Engineer: The target is the HicB-like antitoxin of toxin-antitoxin system domain-containing protein from Lawsonella.

Target sequence, possibly a single domain: MHTINPIVTHGEQYWIVYVPEIGQYTQAKSMDDVAEQARDLAAVWLDIPMDDVEVGEVVTKPFSRVK

Starting binder: GLSIAEQVKELLKELDELLSKKEFKSDEEKKKAYKEAVNKILEVMKKDPELAKSILGESYKPLAEILKTDPEKAARLMSHEAGAGIDAYFAKLQ

Computed backbone of the complex, before any changes:
Amino acid sequence: MHTINPIVTHGEQYWIVYVPEIGQYTQAKSMDDVAEQARDLAAVWLDIPMDDVEVGEVVTKPFSRVK
Amino acid sequence: GLSIAEQVKELLKELDELLSKKEFKSDEEKKKAYKEAVNKILEVMKKDPELAKSILGESYKPLAEILKTDPEKAARLMSHEAGAGIDAYFAKLQ
């Protein structure tokens, strides 16, 4: 079981979702979709089933994806 | 015409439609379609390296390497990473 704790901020049209446990980003159309998008990202990044990824705490705070 | 960033955004929409497709004629056709879609995005990004860095950051090289052996994984990661990056890019232009 892999637990992830996504950190979110709003982009132009989507929520920008950072998953610090794997250092990768995704996006979600709504806050309702954040957990599933983050699980999918972690599953594909780690090559594991989505069922093996658990979403813990989702925290909203400012961060920059673009360097 | 379209800026490089706008071209990437449009190609990502096409990639997302491809990823939502339920049926392909074969696994080989699926892999080919994913590889073509990801390559189009990577090739456009080569035209603007600063944009590529802004959208993908350090993920550009790993994605190009993954594409060689696992086109579906590369396509899914491109949708996640570049989708987030392009939206963040346009948010900063606002």

Analyst: However plausible they seem, all the structures and binding effects here are computed, not measured.

Engineer: What does K31Q do in the binder's second helix?

Analyst: Predicted binding is essentially unchanged, so the starting design remains the incumbent, the best so far. Neither lysine nor glutamine keeps a steady contact with the target from this position.

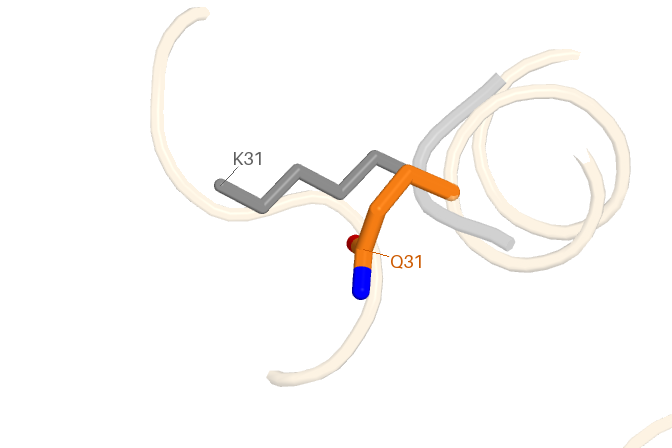
K31Q, with the old side chain gray and the new one orange; target residues, blue in close-ups, are too distant to appear here. Dashes in these pictures mark polar contacts in a single prediction; the text follows the consensus of the predictions, so the two can differ.

Engineer: How about L56A in helix 3 with A91L in helix 5?

Analyst: The modelled interface deteriorates sharply. Alanine at 56 gives up a faint contact with target Arg65. Leucine at 91 still rests against target Gly11 and Glu12, but nearby binder Asp87 loses its backbone-to-backbone hydrogen bond with Glu12. The larger side chain may crowd that target loop, though the two mutations' effects cannot be separated.

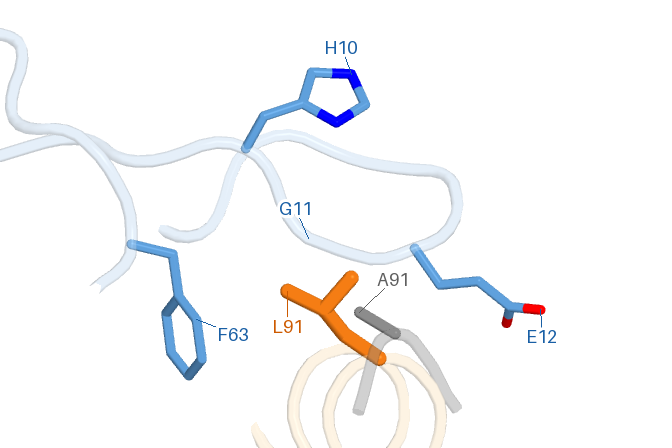
A91L beside target His10, Gly11, Glu12 and Phe63.

Engineer: And E81P with K92T, both in helix 5?

Analyst: That mutant brings a large predicted loss. Binder Glu81 lies against target Gln24 and Tyr25, hydrogen-bonds to the Tyr25 backbone and forms a salt bridge with target Arg65. Proline only grazes Gln24 and Tyr25, while threonine at 92 adds a faint touch on Arg65. Proline lacks the backbone NH that a helix relies on, so distortion is a plausible cause.

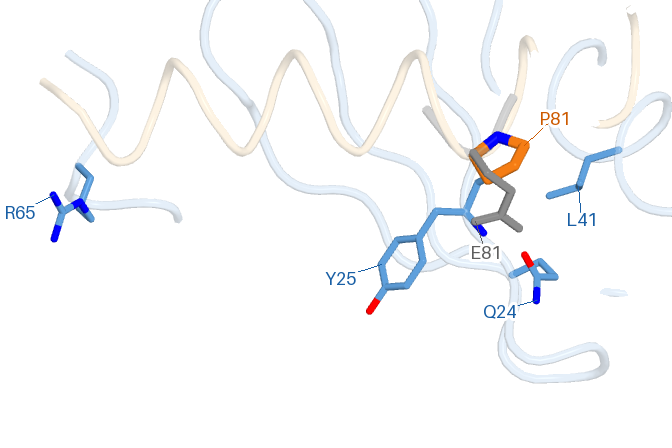
E81P with target Gln24, Tyr25, Leu41 and Arg65.

Engineer: What happens with A88G, in the same helix?

Analyst: It is predicted to diminish binding. The methyl group of binder Ala88 sits against target Ile16, which glycine hardly reaches, and binder Asp87 loses its Ile16 contact too. Glycine probably costs both hydrophobic contact and helix stability.

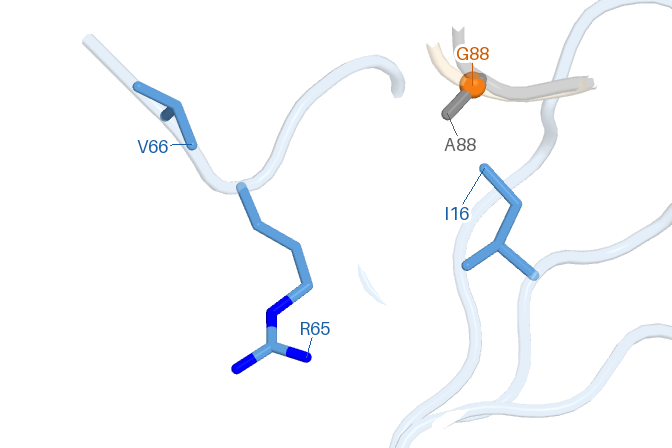
A88G near target Ile16, Arg65 and Val66.

Engineer: What about L77K, earlier in helix 5?

Analyst: The predicted effect is negative. Binder Leu77 nestles against target Val44 and Trp45. Lysine reaches both as well, but its flexible chain and charged tip are probably a poorer match for this hydrophobic patch.

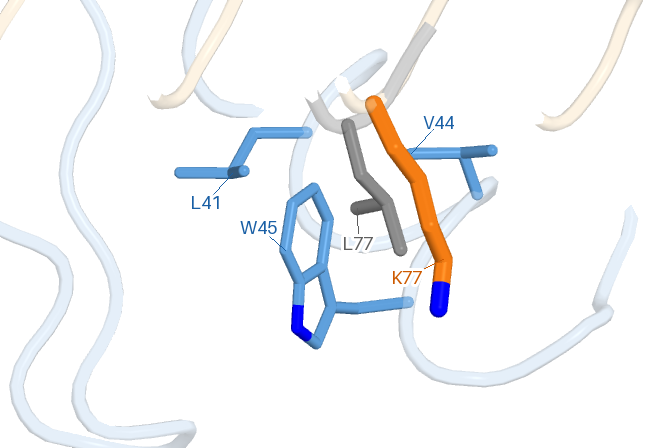
L77K with target Leu41, Val44 and Trp45.

Engineer: How does A88Q compare with the incumbent?

Analyst: The predicted effect is neutral, and the mutation is not kept. Glutamine preserves alanine's contact with target Ile16 and extends to the target's tail, touching Ser64 and Val66 and hydrogen-bonding to the backbone of Phe63 and Arg65. There is evidently room for it, but the added contacts bring no clear benefit.

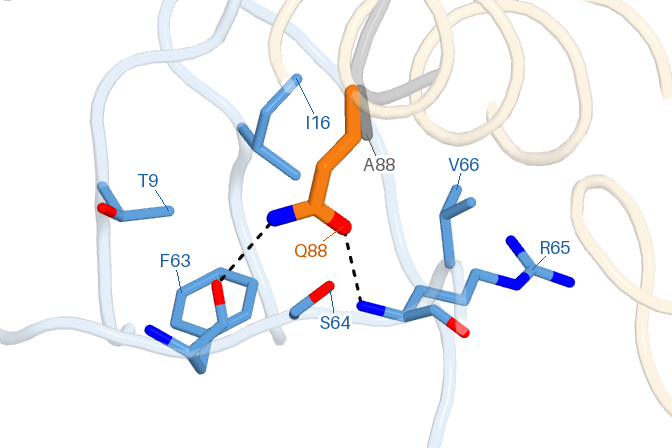
A88Q among target Ile16, Phe63, Ser64, Arg65 and Val66.

Engineer: And L77V?

Analyst: The modelled interface deteriorates. Valine meets the same target residues as leucine, Val44 and Trp45, so the contacts alone do not explain it. Being shorter and branched near the backbone, valine may fill the space less well, and it is generally less comfortable in a helix.

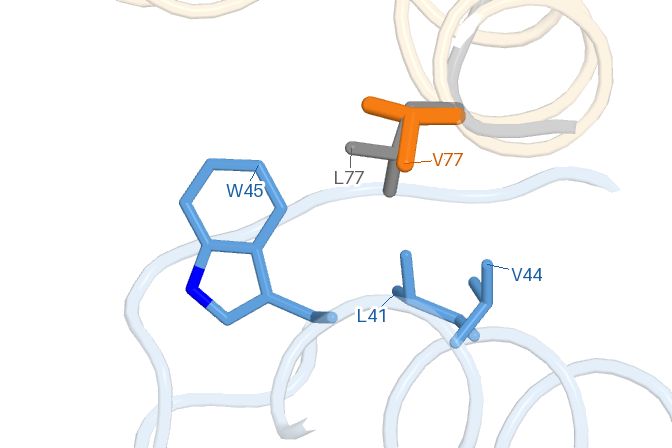
L77V beside target Leu41, Val44 and Trp45.

Engineer: What comes of pairing L77M with A91E?

Analyst: The pair is predicted to diminish binding greatly. Methionine keeps leucine's contacts with target Val44 and Trp45. Glutamate at 91 stays against target Gly11 and Glu12 and adds hydrogen bonds to the backbone of Glu12 and Gln13, but binder Lys9 loses its salt bridge to Glu12. Another negative charge beside target Glu12 and binder Asp87 may be unwelcome, although methionine could share the blame.

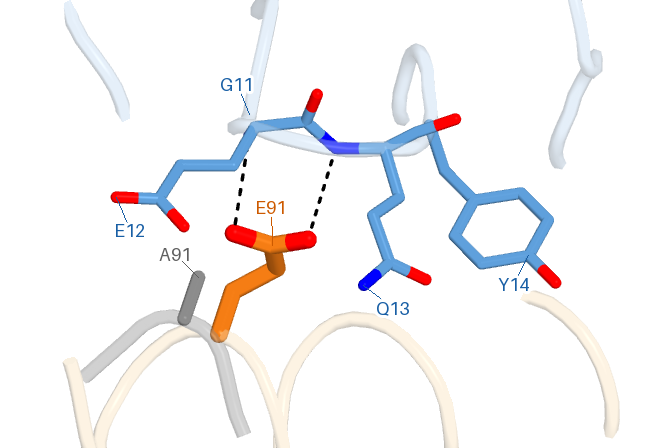
A91E with target Gly11, Glu12, Gln13 and Tyr14.

Engineer: What does R76M do on its own in helix 5?

Analyst: Its predicted effect is strongly negative. Binder Arg76 forms a salt bridge with target Asp40 and leans on Val44. The mutant cannot be placed reliably on the target, so its contacts are unknown. Methionine cannot supply that charge pairing, which is probably part of the cost.

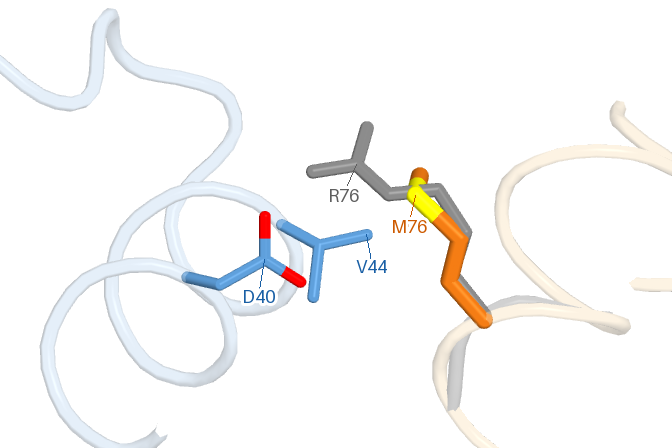
R76M laid onto the earlier design's pose, with target Asp40 and Val44.

Engineer: And R76H together with A88L?

Analyst: This is a predicted loss. Histidine retains the contact with target Val44 but not the salt bridge to Asp40. Leucine at 88 trades target Ile16 for Ser64 and Arg65, while binder Ala84 picks up Ile16. The missing salt bridge is a reasonable suspect given R76M, but either mutation could contribute.

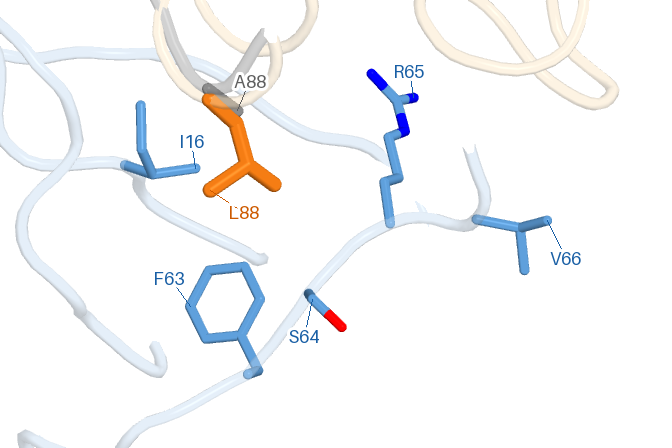
A88L near target Ile16, Phe63, Ser64, Arg65 and Val66.

Engineer: How does P62E in helix 4 fare with K92S?

Analyst: The modelled interface improves, and this mutant becomes the incumbent, carrying both mutations forward. Binder Pro62 has no lasting target contact, whereas glutamate lies against target Trp45. Position 92 makes no steady contact as lysine or serine, though neighboring Ala91 gains one with target Phe63. Covering more of Trp45 or removing a helical proline may help, but neither mutation can take the credit alone.

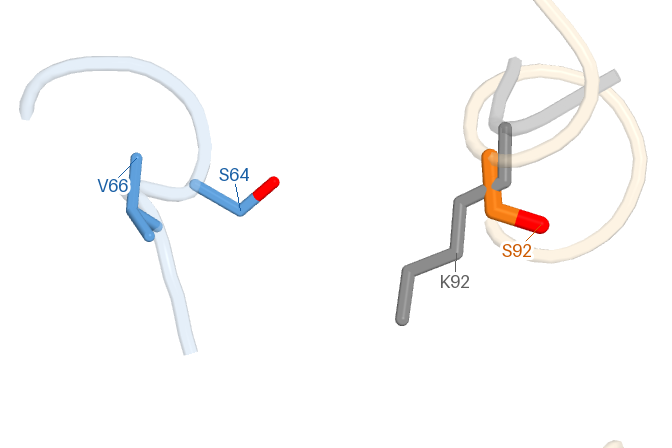
K92S with target Ser64 and Val66.

Engineer: On that background, what does H80W do in helix 5?

Analyst: A large predicted loss follows. Binder His80 hydrogen-bonds to target Thr26 and Asp40 while fitting against Leu41. Tryptophan touches those residues and Val44, but makes neither hydrogen bond, and the salt bridge from binder Lys73 to target Asp47 disappears. This spot between a target strand and helix seems to need a compact polar ring.

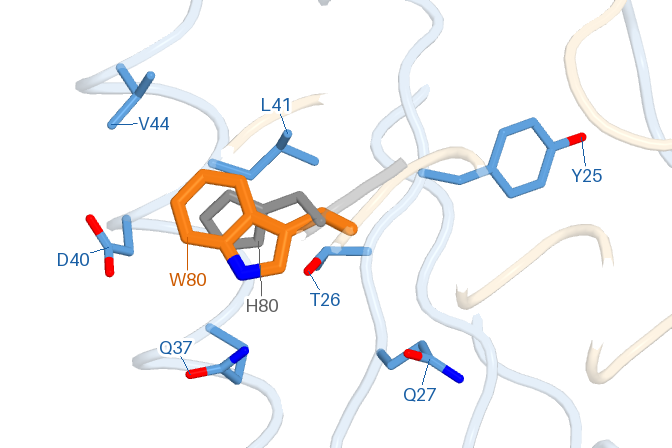
H80W among target Thr26, Gln27, Asp40, Leu41 and Val44.

Engineer: What about L77W plus E81W?

Analyst: The modelled interface deteriorates severely. In the incumbent, binder Leu77 covers target Val44 and Trp45, while binder Glu81 meets target Gln24 and the Tyr25 backbone. No trustworthy arrangement emerges for the mutant. Two bulky rings a helical turn apart may simply not fit, but there are no contacts to confirm that.

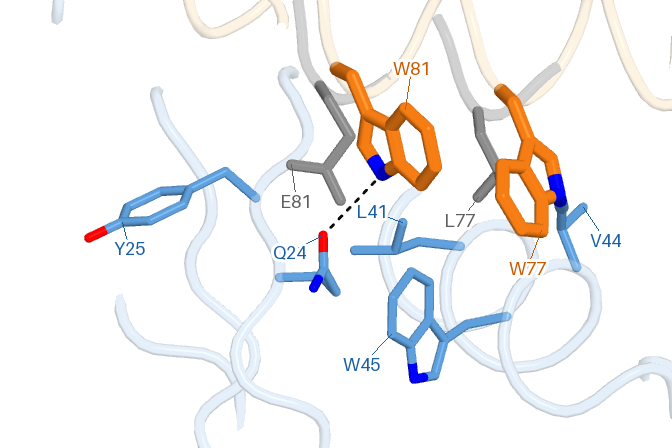
L77W and E81W with target Gln24, Tyr25, Leu41, Val44 and Trp45.

Engineer: And S59N in helix 4?

Analyst: It is predicted to boost binding, and it joins the incumbent. Binder Ser59 only brushes target Gln24, whereas asparagine forms a hydrogen bond with it. The longer amide side chain probably bridges the gap to this strand better. The gain comes even though binder Ala91 lets go of target Phe63.

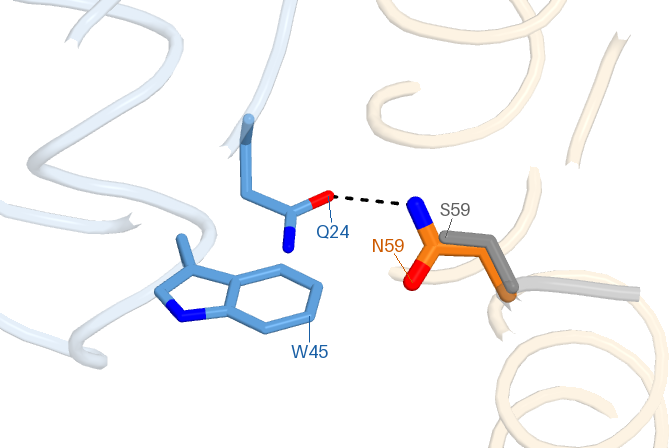
S59N beside target Gln24 and Trp45.

Engineer: What is the result for E81I?

Analyst: It gives a predicted gain and is carried forward. Glutamate's hydrogen bond to the target Tyr25 backbone goes, and isoleucine makes only light contacts with target Gln24, Tyr25, Leu41 and Trp45. Binder Ala84 also gains a contact with target Ile16. These largely hydrophobic surroundings may prefer a nonpolar side chain to a partly buried charge. Isoleucine offers that without proline's backbone strain or tryptophan's bulk.

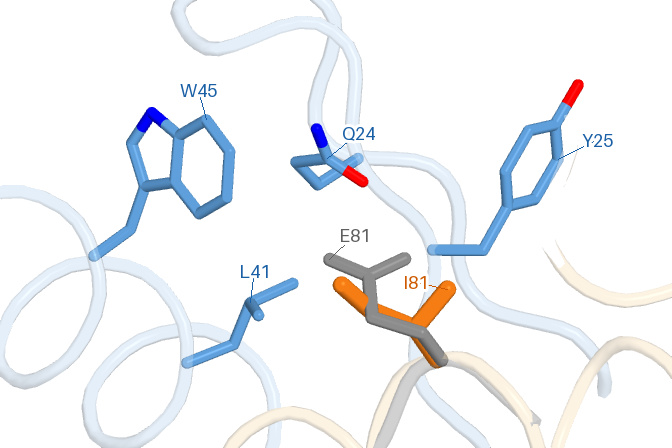
E81I with target Gln24, Tyr25, Leu41 and Trp45.

Engineer: How about K9I in helix 1 with G83Q in helix 5?

Analyst: Predicted binding holds about level, so the incumbent stays. Isoleucine gives up the salt bridge from binder Lys9 to target Glu12. Glutamine at 83 settles against target Gln27, which glycine scarcely reaches, and gains a backbone hydrogen bond there. A loss and a gain may cancel, or both may matter little.

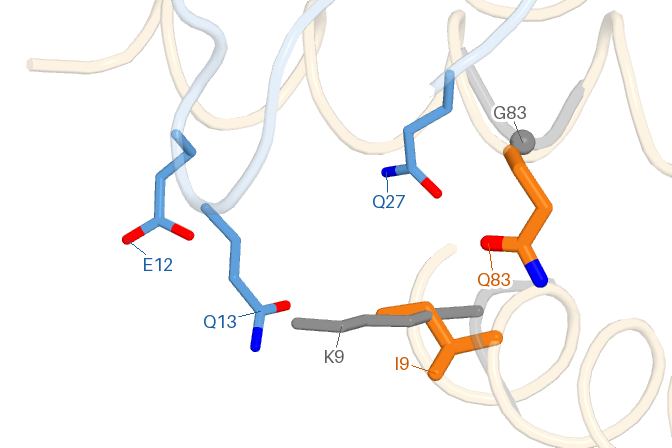
K9I and G83Q with target Glu12, Gln13 and Gln27.

Engineer: And R76W with A88Y?

Analyst: The predicted effect is negative. Where binder Ala88 now only skims target Ile16, tyrosine lies against Ile16, Phe63, Arg65 and Lys67 and hydrogen-bonds to the backbone of the target's tail. Tryptophan at 76 covers target Asp40, Leu41 and Val44, but arginine's salt bridge is gone, and binder His80 loses its hold on Asp40 and Leu41. The added surface apparently fails to repay the polar interactions lost at Asp40, though the mutations are not tested separately.

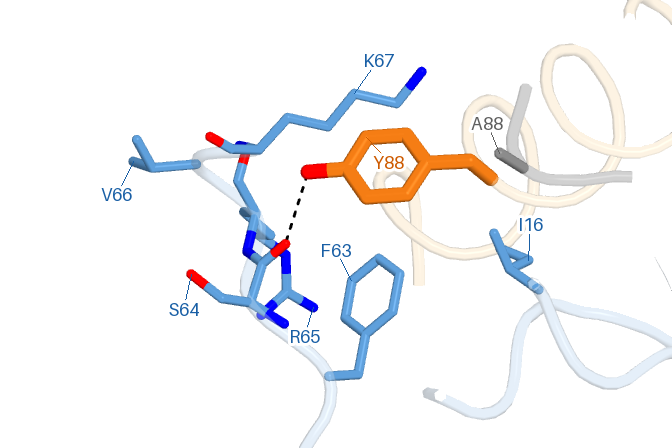
A88Y among target Ile16, Phe63, Ser64, Arg65 and Lys67.

Engineer: Which design is best overall?

Analyst: The incumbent carrying S59N, P62E, E81I and K92S. It shows a large predicted gain over the start, and its interface is modelled with confidence.

Final sequence: GLSIAEQVKELLKELDELLSKKEFKSDEEKKKAYKEAVNKILEVMKKDPELAKSILGENYKELAEILKTDPEKAARLMSHIAGAGIDAYFASLQ

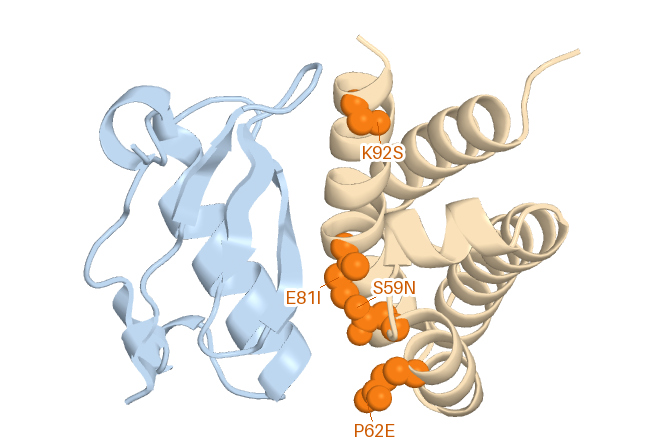
The whole final complex, with the target pale blue, the binder pale orange and the side chains that differ from the start as orange spheres.

Engineer: What does this target want from a binder?

Analyst: The predictions favor an interface carried by binder helix 5, centered on Arg76, Leu77 and His80. That means a positive side chain at 76 to pair with target Asp40, leucine's hydrophobic shape at 77 against target Val44 and Trp45, and a compact hydrogen-bonding ring at 80 for target Thr26 and Asp40. At 81, a medium-sized nonpolar residue is preferred to glutamate.

Further along, the favored design keeps alanines at 84 and 91 close against the target, with binder Asp87 hydrogen-bonding to the target backbone from Glu12 to Tyr14. Position 88 accepts alanine or glutamine. Helix 4 adds support through Asn59, which bonds to target Gln24, and possibly through Glu62 against target Trp45.

The predictions argue against giving up the arginine at 76, and against lysine or valine at 77, tryptophan at 80 and glycine at 88. With less certainty, since the evidence comes from paired mutations, they also disfavor proline or tryptophan at 81 and larger residues at 91. Extra contacts alone are a poor guide: the predictions favor side chains that suit their surroundings while leaving the interactions around target Asp40 intact.